# Tuning a nanobody against a colicin E3-like ribonuclease domain

The target is a colicin E3-like ribonuclease domain-containing protein from Pseudomonas.

Target sequence: MALLGRTPGGVLAGAKGVLPGNQTVAEFEKSLSRMPPGERVAQIKEAANNFSAAYGFTKDGKLSKLNGRDVYKGQDGNLYALDTQHGRFEVVSSKNGKHIGEVDFNLQKTKPSDKSGGHDLRLK

Starting nanobody, numbered sequentially along the chain: QVQLVESGGGLVQAGGSLRLSCAASGFTVSNYPMAWYRQAPGKEREWVAAIAAYSGITKYADSVKGRFTISRDNAKNTVYLQMNSLKPEDTAVYYCYVFVDSNYWGQGTQVTVSA

Here is the predicted structure of the unmutated complex.
Amino acid sequence: MALLGRTPGGVLAGAKGVLPGNQTVAEFEKSLSRMPPGERVAQIKEAANNFSAAYGFTKDGKLSKLNGRDVYKGQDGNLYALDTQHGRFEVVSSKNGKHIGEVDFNLQKTKPSDKSGGHDLRLK
Amino acid sequence: QVQLVESGGGLVQAGGSLRLSCAASGFTVSNYPMAWYRQAPGKEREWVAAIAAYSGITKYADSVKGRFTISRDNAKNTVYLQMNSLKPEDTAVYYCYVFVDSNYWGQGTQVTVSA
């Protein structure tokens, strides 16, 4: 089992984050495609834990249970729902649960809002 | 079983320094990302600094960059926050944080910076 950050180095590279082996986001996402689904989910969850600490996210246990996926509250007041297939966050308004967009593990926007409601979160 | 105990807070004049400690038990600090948060009266708890699992890469809130340094001593299972050039705005209760199987917070240590 691969662990987040096992490769020593200490140099911030590419992602500005804390991805395994100081990978860029692109390299991390590519590595996920070679993993079985269970390992992919585990690796994404470990990376999300490291990113949550680095970007001041805290996991919201109630919203996570309500929506059946890991949901974090960010410092900007938005909600960040973890995508355990692609290693991304769906950004959602905490005011109304509506999807705002998608970001990668360097918090760079990757997709605009999905107005279909498919990425909205239930707040209650 | 996971426990975080902060220490090192106190009263200090503006421009002074303090070093906070977070002694951890029930997990190995180098295996989990760890962070410092702070909370001033009447305000929400705000993120201050973090240190990554394994690599030890550090990140800081803009308000403390260049003044605060997060570090860890794996032999002592302890995380530190070196706070230099303290300002009255840094007055807060400082909390150590980790997510292992749930969110864990220490009880906090008060830092008061007088003008």

Every structure and binding effect described here was predicted by computation, and none was measured.

## 1. F99L

F99L, in the nanobody's CDR3, was predicted to weaken binding. The substitution replaced an aromatic ring with a smaller, branched side chain. Neither the starting design nor this candidate could be placed reliably on the target, so no contacts explained the difference. The starting design remained the incumbent, the best design so far.

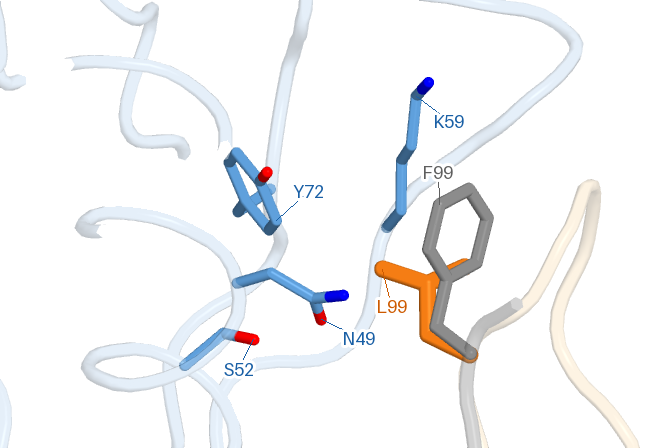
F99L near target Asn49, Lys59 and Tyr72, with the old side chain in gray, the new one in orange and target residues in blue. Each close-up shows one of several predicted models, with close polar atoms joined by dashes; the text follows the consensus of the predictions, so the two can differ.

## 2. A52L

A52L, in CDR2, was expected to enhance affinity greatly. With alanine here, the nanobody had no well-defined position on the target. With leucine it had one, and the new side chain lay against target Gly17, Val18, Asn50 and Ala54, where a loop meets a helix.

Glycine, valine and alanine offer a largely nonpolar surface. Leucine probably reached across a gap there that a methyl group could not fill. This candidate became the incumbent.

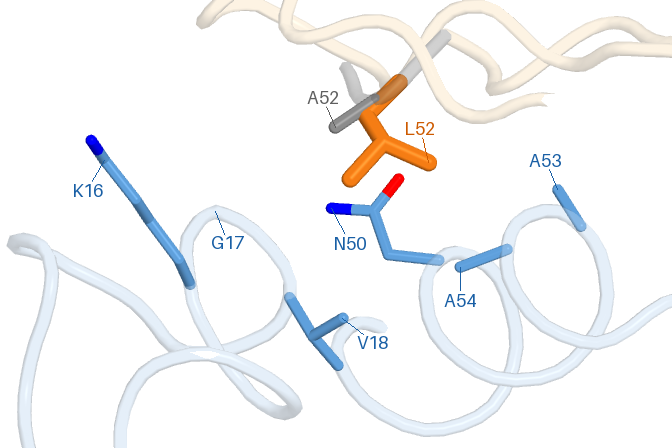
A52L among target Gly17, Val18, Asn50 and Ala54.

## 3. A50L + K59R

With A50L + K59R, both in CDR2, predicted binding was sharply reduced. In the incumbent, binder Ala50 rested on target Ala53, while binder Lys59 hydrogen-bonded to the backbone of target Lys16 and leaned on target Ala54. The candidate had no dependable binding orientation.

Leucine may have been too large for a close alanine-to-alanine fit. Arginine kept the positive charge, but its broad, flat tip may not have suited the lysine's site. The two effects could not be separated, and the incumbent stayed.

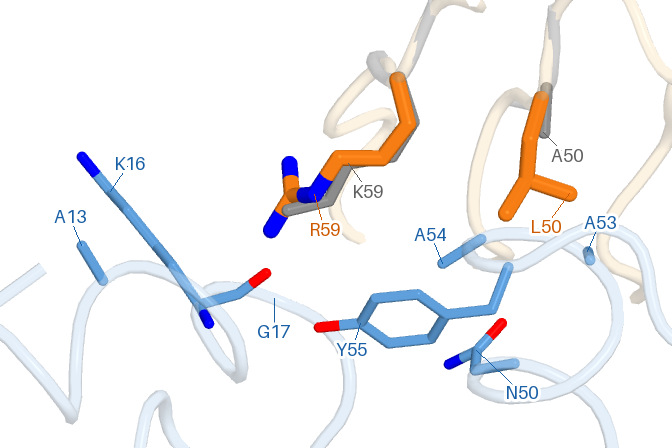
A50L + K59R laid onto the incumbent's pose, near target Lys16, Ala53 and Ala54.

## 4. P33D + A50M

The modelled interface deteriorated with P33D + A50M. Binder Pro33, in CDR1, had sat against the target helix at Asn49, Asn50 and Ala53, and binder Ala50 had also touched target Ala53. The candidate docked differently. Its Asp33 formed a salt bridge with target Lys45 but came close to the like charge of target Asp70, and its Met50 lay on target Ala42 and Lys45.

A new salt bridge evidently did not guarantee a better interface. Here it came with possible repulsion and the loss of compact helix contacts. Neither substitution was kept.

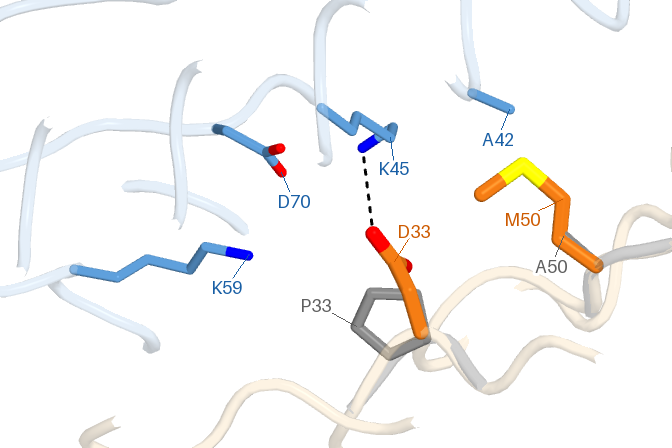
P33D + A50M near target Ala42, Lys45 and Asp70, with the incumbent laid onto the candidate's pose.

## 5. F99L

F99L, now made alongside Leu52, was computed to be favorable. Binder Phe99 had contacted target Asn49 and Lys59, with a hydrogen bond from its backbone to Asn49. Leucine preserved all of this and also reached target Tyr72, on a strand.

A branched side chain may have settled among these residues more easily than a rigid ring. The same substitution had been predicted to weaken the starting design, which suggested that its value depended on the nanobody already having a defined pose. The incumbent now carried A52L + F99L.

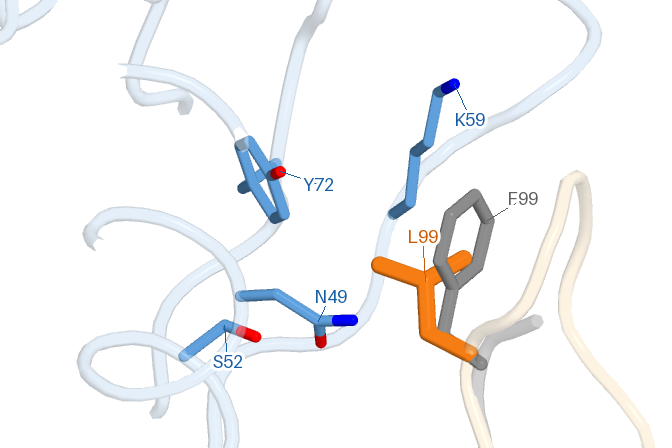
F99L beside target Asn49, Lys59 and Tyr72.

## 6. I57M

Predicted binding was essentially unchanged by I57M in CDR2. Binder Ile57 had touched target Gly17. The longer, more flexible methionine touched both Gly17 and Lys16, but binder Leu52 lost its own contact with Gly17. The gain and the loss may have cancelled, and the incumbent kept its isoleucine.

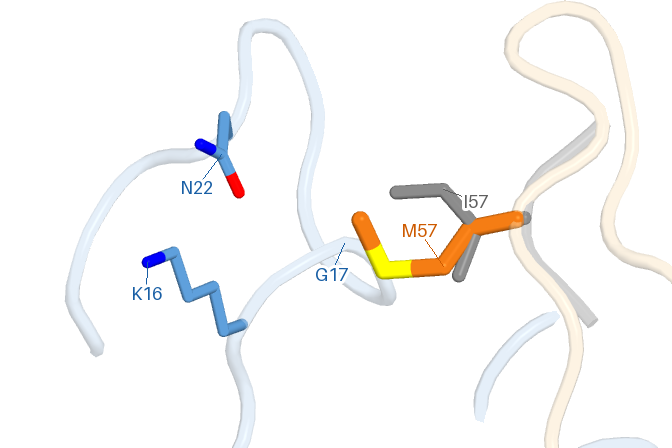
I57M next to target Lys16 and Gly17.

## 7. Y54N + N103S

Y54N + N103S was predicted to strengthen binding. Little changed at the substituted sites. In CDR2, binder residue 54 only grazed target Glu46, whether it was tyrosine or asparagine. In CDR3, Ser103 hydrogen-bonded to the backbone of target Lys59, as Asn103 had done.

The gains appeared elsewhere on the nanobody. Framework residues Tyr37 and Trp47 came to rest on target Gly56 and Gln75, respectively, and Tyr97 gained a hydrogen bond to the backbone of target Lys59. The smaller side chains may have let the nanobody seat more closely, although neither substitution could be credited alone. Both entered the incumbent.

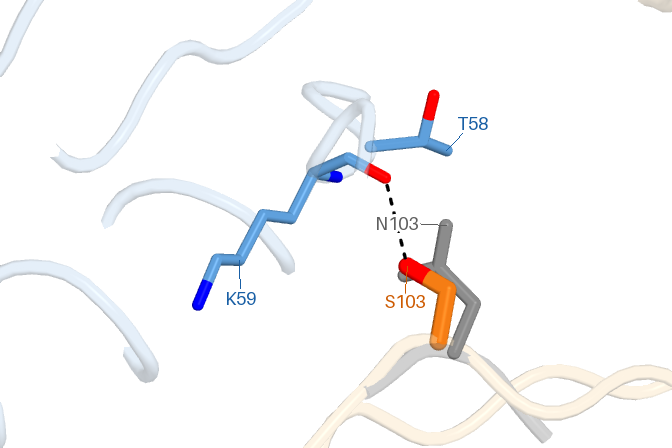
N103S beside target Thr58 and Lys59.

## 8. K59I

K59I was expected to reduce affinity severely. In the current incumbent, binder Lys59 hydrogen-bonded to the backbone of target Ala13, Gly14 and Lys16, and it lay against Gly14 and Ala54. Isoleucine retained only the contact with target Ala54, which binder Leu52 in turn lost.

This part of the target is where a short helix runs into a loop. Such places often expose backbone carbonyls, which suit the charged amino group of a lysine. Isoleucine is shorter and its side chain cannot donate hydrogen bonds, which probably explained the loss. Lys59 was retained.

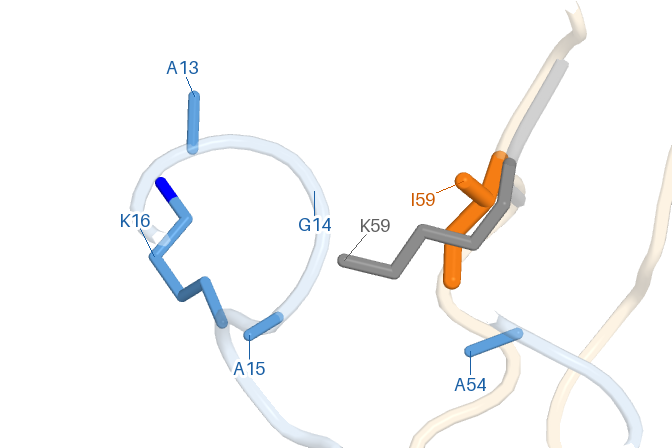
K59I near target Ala13, Gly14, Lys16 and Ala54.

## 9. L52N

L52N was computed to be strongly unfavorable. Binder Leu52 had covered target Gly17, Val18, Asn50 and Ala54, whereas the asparagine candidate could not be positioned with any certainty.

Asparagine resembles leucine in shape, but its polar amide is costly to bury without hydrogen-bonding partners. Taken with the earlier result for alanine, this suggested that the site needed both bulk and nonpolar character. The incumbent was unchanged.

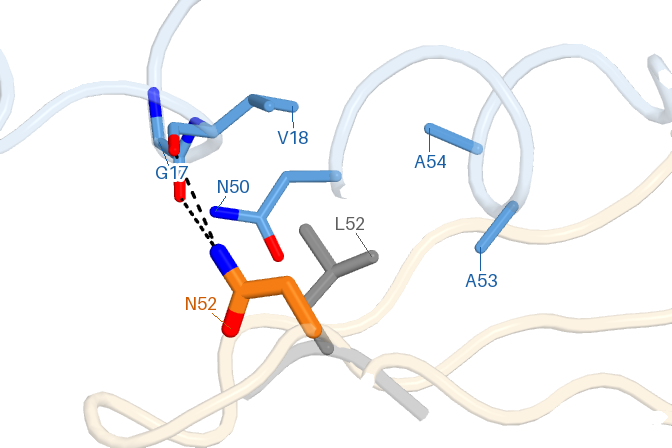
L52N among target Gly17, Val18, Asn50 and Ala54.

## 10. P33L + I57N

The modelled interface deteriorated badly with P33L + I57N. In the incumbent, binder Pro33 fitted against target Asn49, Asn50 and Ala53, and binder Ile57 now lay along target Lys16. No reliable complex emerged for the candidate.

Leucine added bulk and gave up proline's backbone rigidity, while asparagine removed a nonpolar contact with the target loop. Either change could have been responsible, and both were discarded.

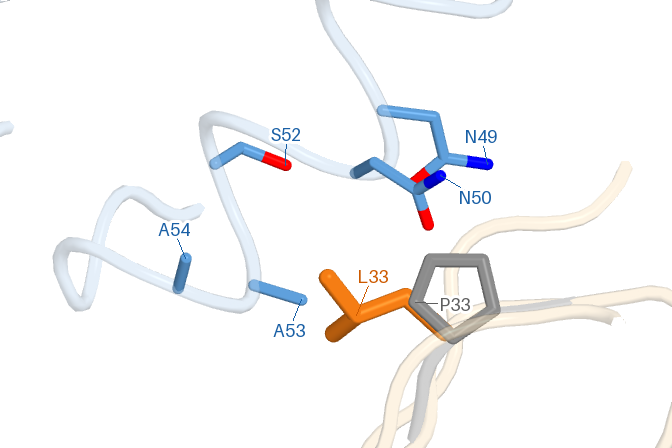
P33L laid onto the incumbent's pose, near target Asn49, Asn50 and Ala53.

## 11. S55G + K59G

For S55G + K59G, in CDR2, predicted binding was greatly reduced. Binder Ser55 had only brushed target Gly17, and Gly55 made no lasting contact. Gly59 had no side chain with which to reach the backbone of target Ala13, Gly14 and Lys16. The nanobody adopted another pose, in which Gly59 merely skimmed target Gln75.

Given the result for K59I, losing the lysine was the likelier cause, though the new glycines may also have loosened the binder's backbone. The incumbent held.

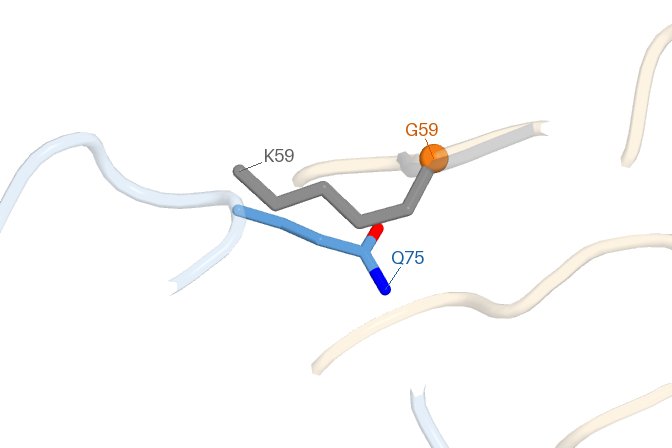
K59G near target Gln75, with the incumbent laid onto the candidate's pose.

## 12. Y32F + Y97D

Y32F + Y97D was predicted to weaken binding substantially. Binder Tyr32, in CDR1, had made only marginal contact with target Asn49. Binder Tyr97, in CDR3, had done more, resting on target Thr58 and hydrogen-bonding to the backbone of target Lys59. The candidate lacked a settled pose.

Y32F removed only a hydroxyl, whereas Y97D replaced a long aromatic side chain with a short, charged one. The latter seemed the more disruptive, but it was not tested alone. The incumbent kept both tyrosines.

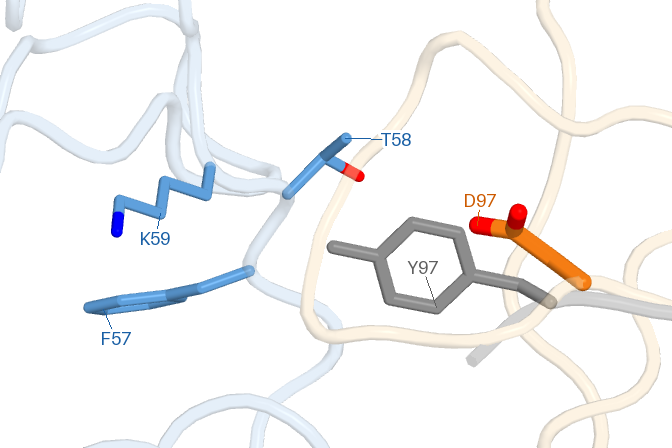
Y97D beside target Phe57, Thr58 and Lys59.

## 13. Y97I + D101G

The CDR3 pair Y97I + D101G was computed to be highly unfavorable. Binder Ile97 kept no consistent contact with the target, giving up the tyrosine's hold on target Thr58 and Lys59. Binder residue 101 stayed peripheral, grazing target Lys59 as aspartate and both Asn49 and Lys59 as glycine.

The pose also shifted. Binder Tyr37 came away from target Gly56, binder Trp47 from target Ala54, and binder Leu99 from target Lys59. With neither aspartate nor isoleucine faring well, position 97 appeared to need tyrosine's reach and hydrogen bonding, although a second substitution accompanied each test. This candidate was dropped.

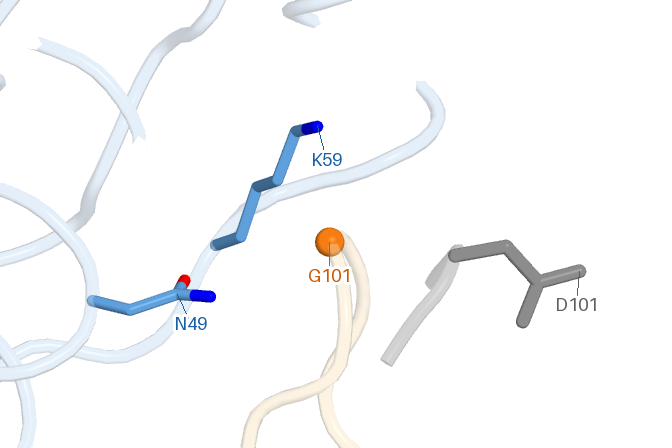
D101G near target Asn49 and Lys59.

## 14. P33Y + K59W

A large loss of affinity was expected from P33Y + K59W. Binder Pro33 had fitted the target helix around Asn50, and binder Lys59 had bonded to the backbone of target Ala13, Gly14 and Lys16. With large aromatic residues at both sites, the nanobody had no trustworthy placement.

Crowding was plausible at either position, and tryptophan could not supply lysine's charged tip. The incumbent remained.

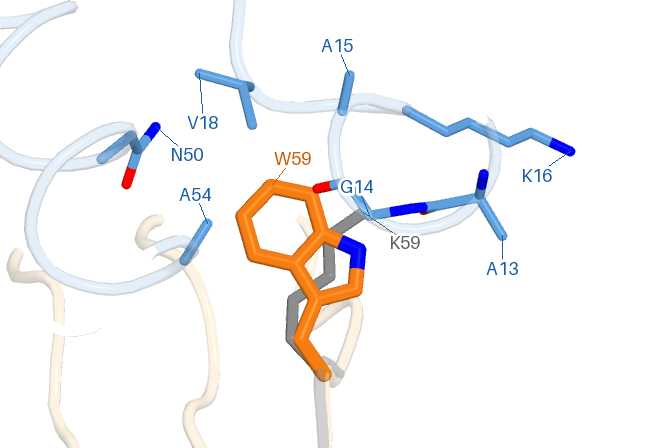
K59W laid onto the incumbent's pose, near target Ala13, Gly14, Lys16 and Ala54.

## 15. S55L + K59N

S55L + K59N was predicted to weaken binding markedly. The substitutions replaced binder Ser55, at the fringe of target Gly17, and again binder Lys59. The candidate's orientation on the target was uncertain.

Asparagine can donate hydrogen bonds, but it is uncharged and was probably too short to reach the backbone that lysine had engaged. A contribution from Leu55 could not be excluded. Neither substitution was carried forward.

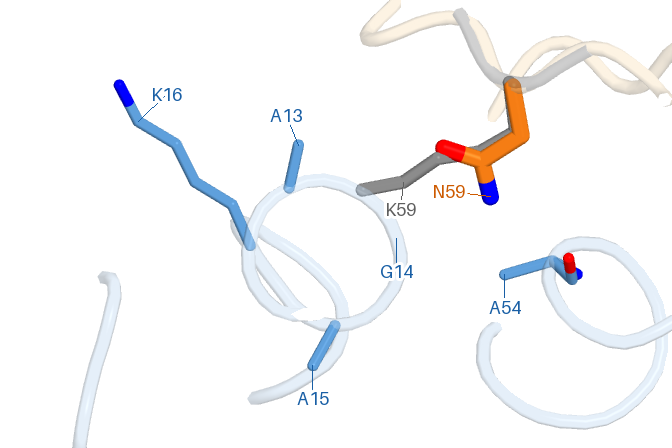
K59N laid onto the incumbent's pose, near target Ala13, Gly14 and Lys16.

## 16. S30R + L99F

With S30R + L99F, the modelled interface deteriorated considerably. Binder residue 30, in CDR1, made no persistent target contact as either serine or arginine. Restoring Phe99 left a contact with target Lys59, but lost leucine's contacts with target Asn49 and Tyr72 and the backbone hydrogen bond to Asn49. Binder Trp47 also parted from target Gln75.

This agreed with the preference for leucine in candidate 5, although an indirect effect of Arg30 remained possible. The incumbent was retained.

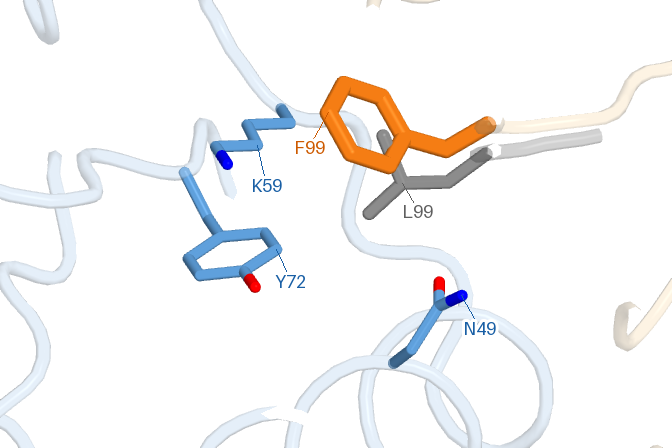
L99F beside target Asn49, Lys59 and Tyr72.

## The resulting design

The best design overall was candidate 7, carrying A52L + Y54N + F99L + N103S. Its predicted binding was greatly improved over the start, and its interface was modelled with confidence.

Final sequence: QVQLVESGGGLVQAGGSLRLSCAASGFTVSNYPMAWYRQAPGKEREWVAAILANSGITKYADSVKGRFTISRDNAKNTVYLQMNSLKPEDTAVYYCYVLVDSSYWGQGTQVTVSA

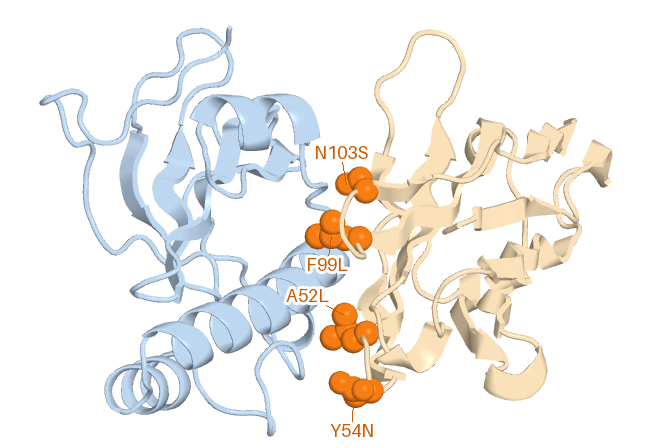
The whole final complex, with the target in pale blue, the nanobody in pale orange and the side chains that differ from the start as orange spheres.

## What the predictions favored for this target

In CDR2, the predictions favored a sizeable nonpolar side chain at binder position 52, with leucine covering target Gly17, Val18, Asn50 and Ala54. They also favored lysine at binder position 59, long and charged enough to engage the backbone of target Ala13, Gly14 and Lys16. Binder position 57 accepted isoleucine or methionine.

Against the target helix around Ala53, the preferred binder residues were the compact Pro33 and Ala50, although their replacements were only tested in pairs. The backbone of binder Ala53 added a hydrogen bond to target Asn50.

In CDR3, the models preferred leucine at 99, against target Asn49, Lys59 and Tyr72, once the pose was established. Binder Tyr97 and the small, polar Ser103 both hydrogen-bonded to the backbone of target Lys59. Framework aromatics completed the interface: binder Tyr37 and Trp47 bonded to the backbone of target Gly56 and Ala53, respectively, and binder Trp105 rested on target Thr58.

Overall, the predictions favored close packing and hydrogen bonds to the target's backbone. They argued against replacing binder Lys59 or Tyr97, putting a tiny or polar residue at 52, adding bulk at 33 or 50, or trading the helix contacts for a salt bridge.